Replacements in an antibody Fv modelled against a Weissella deaminase-reductase domain protein

The starting design is an antibody Fv that sits, mainly through its three VH loops, on a bacterial bifunctional deaminase-reductase C-terminal domain-containing protein from Weissella. All structures and outcomes here are computed rather than measured, and real binding may differ.

Target: MSRQVIFYGAITLDGYLADDHDNLDWLLNLDTDINDADVSYPEFIKTVDTTLSGKNTYLTTKTLLDGADFYPDKTNYIFSKSLTTCDDGQIINDESATDFVRRLKQQPGQNIWIIGGGPLLSELLASQLVDQLQVQIAPVLLGSGKRLFDQLPEPTQLTLTNTTHFGSLAEVTYTIKH

Starting design: VH: QVQLVQSGAEVKKPGSSVKVSCKASGGFFLLLQLSWVRQAPGQGLEWMGWIIPMFGVTNYAQKFQGRVIITADESSNTAYMELNSLKSEDTAVYYCAKRDFDVDEDSGRYELGDLDIWGQGTMVTVSS VL: DIVLTQTPLSLPVSLGDQASISCRSSQSLLDSDGDTYLHWYLQKPGQSPKLLIYKVSWQLSGVPDRFSGSGSGTDFTLKISRVEAEDLGVYFCSQALISPPITFGAGTKLELK

Numbering is sequential along each chain. Binder residues are marked VH or VL, and unmarked residues are the target's. CDR-H1 lies against L27, L28, I34 and Y41, CDR-H2 covers L65 and Y71, and CDR-H3 reaches the polar stretch from D22 to D25. Both chains contact D66. Each round modifies the baseline, the best design so far, and replacements carry forward only where stated.

Round 1. VH F28N/L30S/L31V replaces side chains that rest on L27 and I34, on Y41, and on L27 and L28, respectively. The set is predicted to be highly detrimental to binding. No reliable pose emerges, plausibly because the smaller or more polar residues offer too little hydrophobic surface.

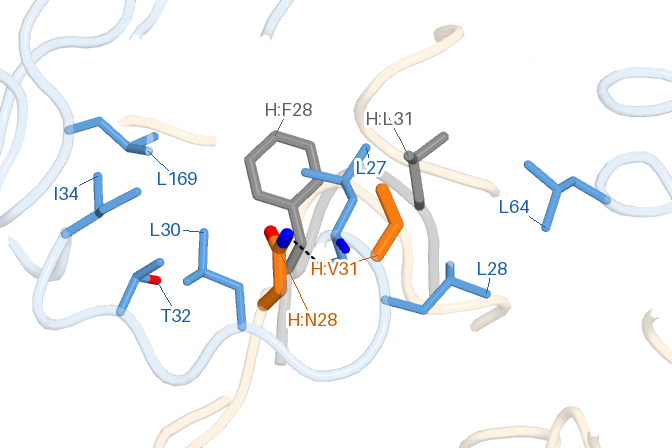
VH F28N/L31V near target L27, L28 and I34, with old side chains gray, new ones orange and target residues blue. Each close-up shows one of several predicted models, with close polar atoms joined by dashes; the discussion ignores those that don't recur across predictions.

Round 2. VH G108R/Y110H changes a glycine whose backbone bonds to N23 and a tyrosine that contacts N23, L24, D25 and L28. The variant's predicted affinity increases, and it becomes the baseline. The arginine lies against H21 and hydrogen-bonds to it, while the histidine bonds to T60 and the D22 backbone. Elsewhere, VH Q33 trades D66 for the L64 backbone. The new polar contacts may anchor CDR-H3 better, though neither replacement can be credited alone.

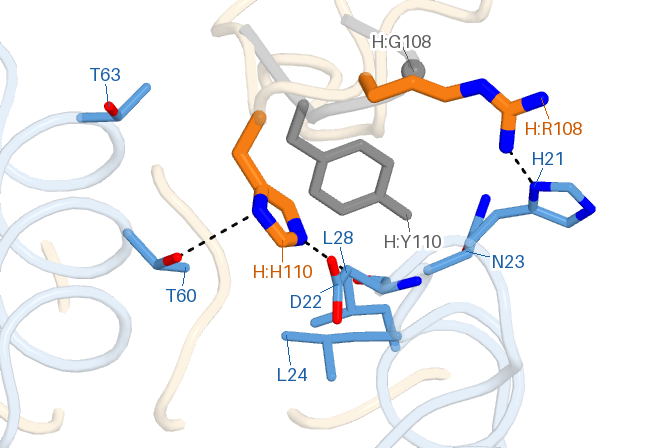
VH G108R/Y110H near target H21, D22, N23 and T60.

Round 3. VH R108S and VL S99R alter the hydrogen-bond partners of H21 and D66, respectively. This binder is expected to bind far less avidly than the baseline. VL R99 forms a salt bridge with D66, but VH S108 makes no lasting contact, suggesting that the new charge pair cannot make up for releasing H21.

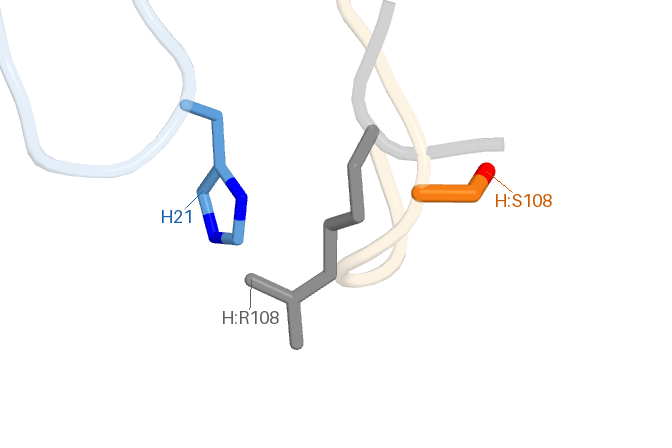
VH R108S beside target H21.

Round 4. VH F55H/V57L changes a phenylalanine lying on T61, L65 and Y71 and a valine touching L65. With both in place, the modelled binder appears to fall far short of the baseline. Its placement is uncertain, so contacts offer no explanation, although a polar imidazole may suit this largely hydrophobic patch poorly.

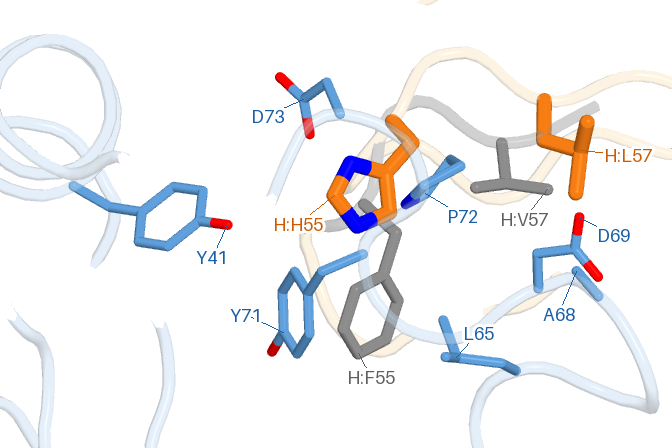
VH F55H/V57L near target L65, A68 and Y71.

Round 5. VH V103H/R108Q/R109F replaces residues that respectively touch N23, bond to H21 and graze L59. Per the model, the combination probably lowers affinity sharply. The pose shifts: the histidine bonds to N23 and D25, the phenylalanine meets T63, and the glutamine only brushes T63. Losing both H21 and the backbone bond between VH G27 and target L30 may outweigh these gains.

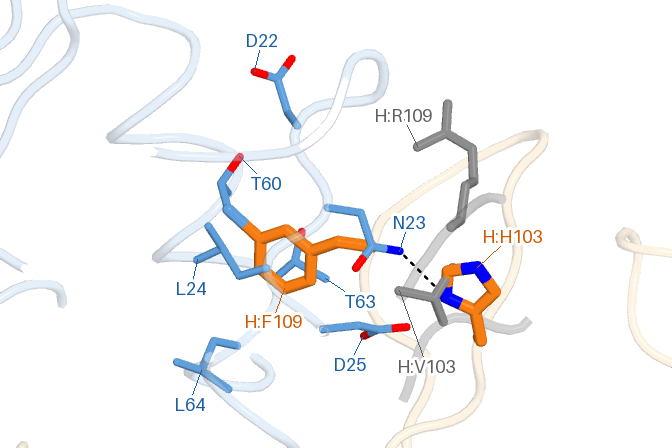
VH V103H/R109F near target N23, D25 and T63, with the old binder laid onto the new pose.

Round 6. VH L30F/H110R and VL S99G change a leucine on Y41, a histidine bonded to D22 and T60, and a serine bonded to D66. Together they are predicted to harm binding greatly. In a shifted pose, the phenylalanine keeps Y41, the arginine pairs with D25, and the glycine scarcely reaches D66. The surrendered hydrogen bonds may be worth more than the new salt bridge.

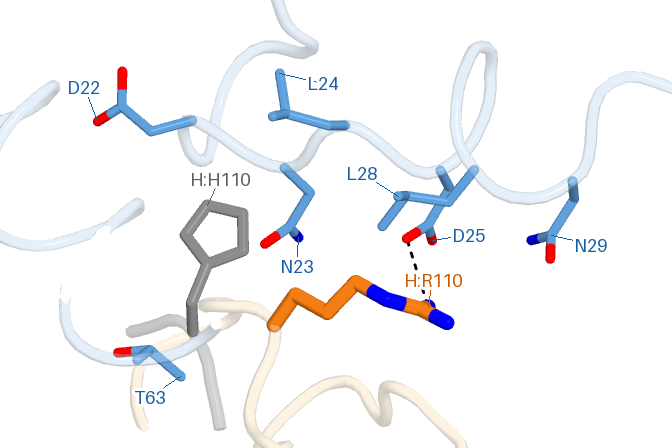
VH H110R near target D22, N23, D25 and L28.

Round 7. VH F28P and VL P100S replace a ring resting on L27 and a proline with no regular target contact. Computed affinity decreases steeply. VH P28 touches L28 and I34 instead, and VH G27 loses its bond to target L30, while the serine remains unengaged. Proline's constrained backbone may distort this part of CDR-H1.

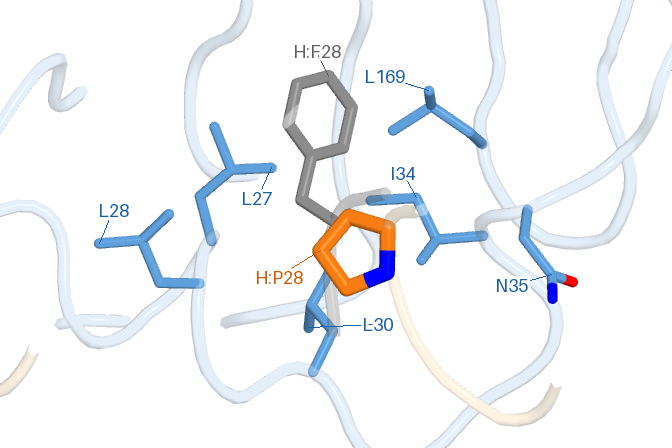
VH F28P near target L27, L28 and I34.

Round 8. VH F28L/L112T changes the same ring on L27 and a leucine spanning T63, L64 and D66. By prediction, this binder should bind much less avidly than the baseline. VH L28 reaches L27, L30, T32 and I34, but the threonine disengages and the VH G27 backbone bond disappears. Broader contact in CDR-H1 apparently does not offset these losses.

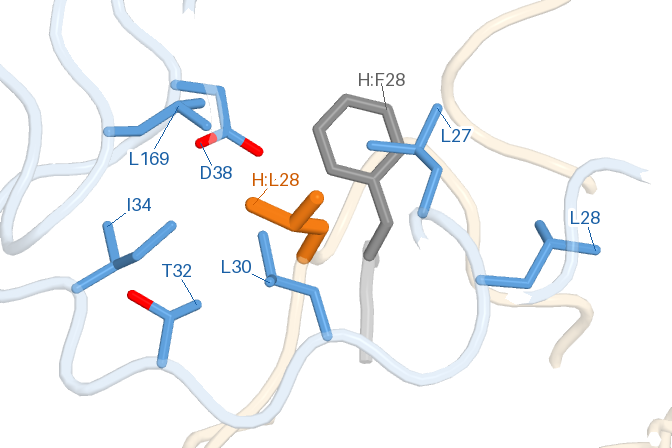
VH F28L near target L27, L30, T32 and I34.

Round 9. VH L31M/R108G/L112P replaces a leucine on L28 and L64, the arginine on H21, and the leucine on T63, L64 and D66. In the model, the binder appears to underperform the baseline by a wide margin. Methionine retains only L28, glycine skims T60, and proline has no stable partner. Weaker holds on H21 and L64 are plausible causes.

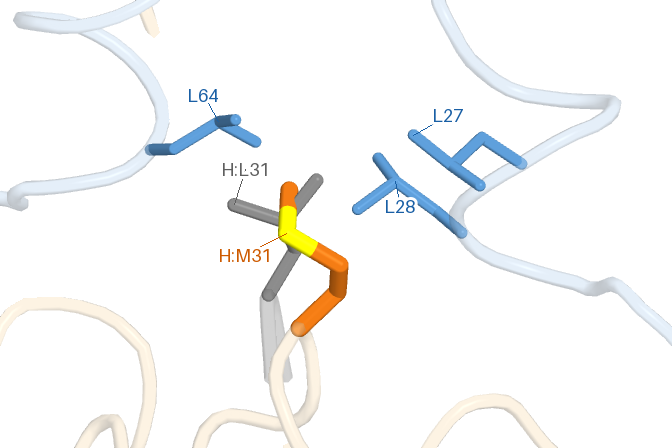
VH L31M near target L27, L28 and L64.

Round 10. VH Q33M and VL L97V change a glutamine bonded to the L64 backbone and a leucine without steady target contact. The model indicates that the pair probably reduces affinity severely. No dependable pose is obtained. Methionine cannot donate the amide's hydrogen bond, which may matter, but an indirect effect from VL remains possible.

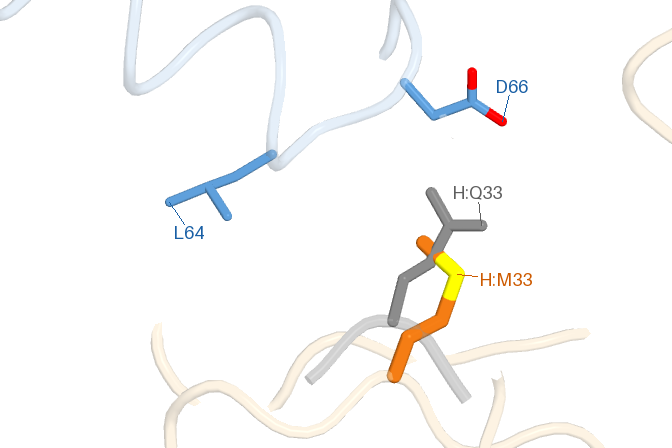
VH Q33M near target L64 and D66.

Round 11. VH F28Y and VL D33N alter the ring on L27 and an aspartate that does not consistently touch the target. Applied to this binder, they are predicted to benefit binding, and both enter the baseline. The tyrosine keeps L27 and adds L169, and VH H110 gains T63. The longer aromatic side chain may fit better. The asparagine makes no stable contact, yet removing a negative charge could also help against this aspartate-rich site.

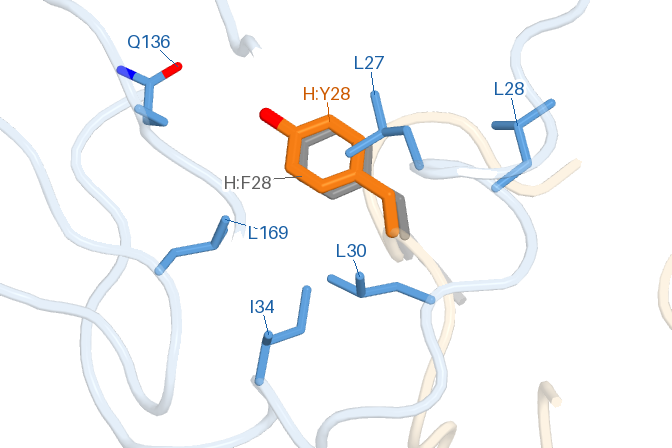
VH F28Y near target L27, Q136 and L169.

Round 12. VH Y28Q/L30F replaces the tyrosine on L27 and L169 and the leucine on Y41. The variant's modelled affinity drops greatly. The complex cannot be placed with confidence, though the result is consistent with a preference for an aromatic ring at VH 28 and leucine at VH 30.

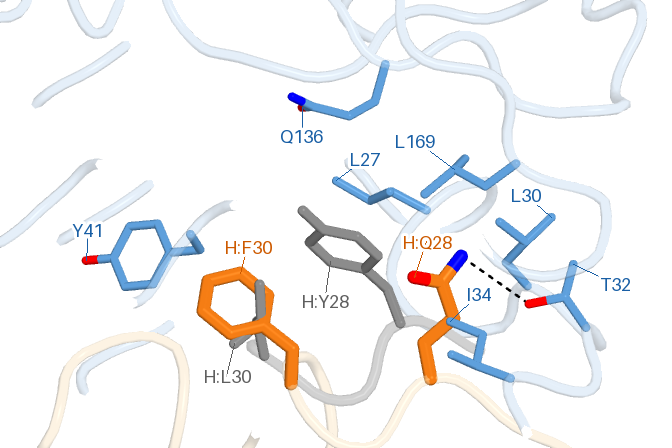
VH Y28Q/L30F near target L27, Y41 and L169.

Round 13. VH L30F/V57I enlarges the side chains touching Y41 and L65. The binder is expected to hold the target far less avidly than the baseline does. Phenylalanine moves to V39 and isoleucine to A68, while VH L31, VH I52 and VH L112 all lose their packing against L64. The added bulk may keep the loops from closing around that leucine.

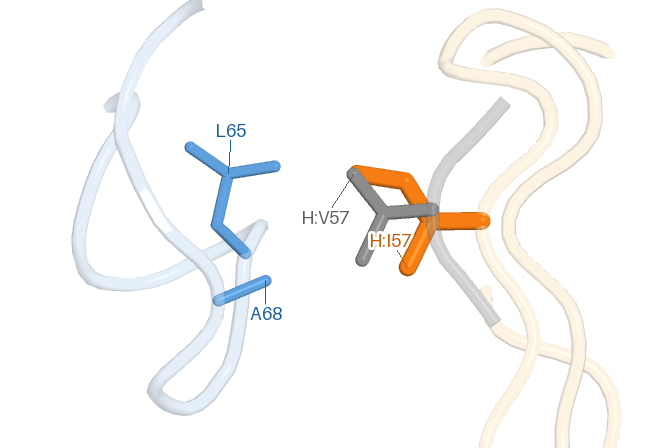
VH V57I near target L65 and A68.

Round 14. VH W50V/I52Y changes a tryptophan on L65 and an isoleucine on L64 and L65. With these in place, the binder appears to trail the baseline badly in predicted affinity. The tyrosine contacts L65 and bonds to its backbone, but the valine disengages, the pose shifts, and the VH G27 bond is lost. Moving bulk from VH 50 to VH 52 seems to spoil the fit around the two target leucines.

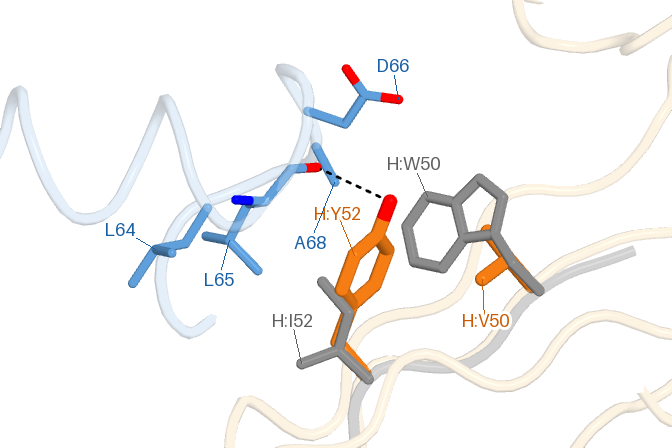
VH W50V/I52Y near target L64, L65 and D66.

Round 15. VH Q33N/I52V/F55P shrinks a glutamine that now only brushes L64 and D66, the isoleucine on L64 and L65, and the phenylalanine on T61, L65 and Y71. Per the model, the set probably boosts affinity, and it is carried forward. Asparagine bonds to the L64 backbone, valine keeps both leucines, and proline retains L65 and Y71. VH M54 gains W113 and VH V57 gains P72. Smaller side chains may let the loops settle closer, although their separate contributions are unknown.

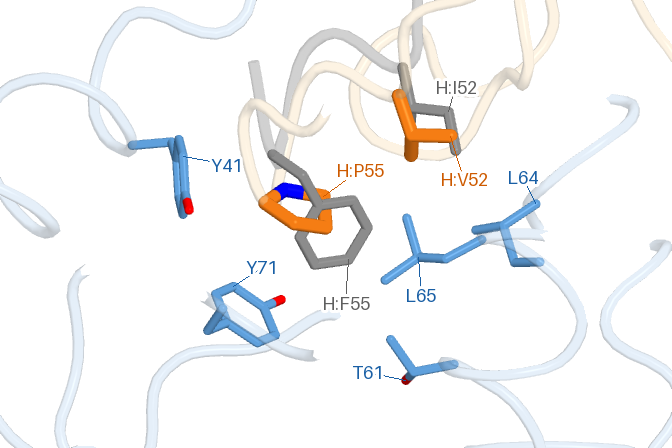
VH I52V/F55P near target T61, L64, L65 and Y71.

The best design overall combines rounds 2, 11 and 15, carrying VH F28Y/Q33N/I52V/F55P/G108R/Y110H and VL D33N. It is predicted to bind far better than the starting design, with a confidently modelled interface.

Final design: VH: QVQLVQSGAEVKKPGSSVKVSCKASGGYFLLLNLSWVRQAPGQGLEWMGWIVPMPGVTNYAQKFQGRVIITADESSNTAYMELNSLKSEDTAVYYCAKRDFDVDEDSRRHELGDLDIWGQGTMVTVSS VL: DIVLTQTPLSLPVSLGDQASISCRSSQSLLDSNGDTYLHWYLQKPGQSPKLLIYKVSWQLSGVPDRFSGSGSGTDFTLKISRVEAEDLGVYFCSQALISPPITFGAGTKLELK

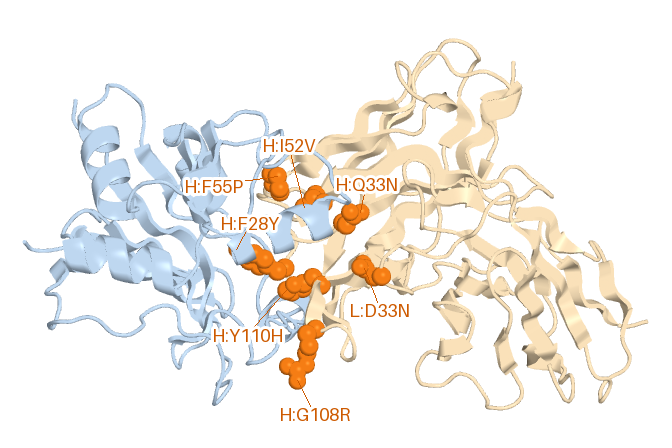
The whole final complex, with the target pale blue, the binder pale orange and side chains that differ from the start as orange spheres.

The predictions favor a closely fitted hydrophobic center with polar anchors around it, though every positional preference is inferred from grouped replacements. In CDR-H1, they favor an aromatic residue at VH 28, where tyrosine meets L27 and L169 and, in the final complex, bonds to D38. Leucines at VH 30 and VH 31 cover Y41, L28 and L64, while VH G27 bonds to the backbone of target L30. Around L64, L65 and Y71, the favored arrangement is tryptophan at VH 50, compact nonpolar residues at VH 52, VH 55 and VH 57, leucine at VH 112 and a short amide at VH 33. The polar anchors are VH R108 on H21, VH H110 on D22 and T60, and VH R99 and VL S99 on D66.

The predictions disfavor designs that lose the ring at VH 28, add bulk at VH 30, VH 52 or VH 57, or give up VH R108 or VH L112. They also disfavor gaining a salt bridge at the expense of the CDR-H3 anchors and the packing around L64.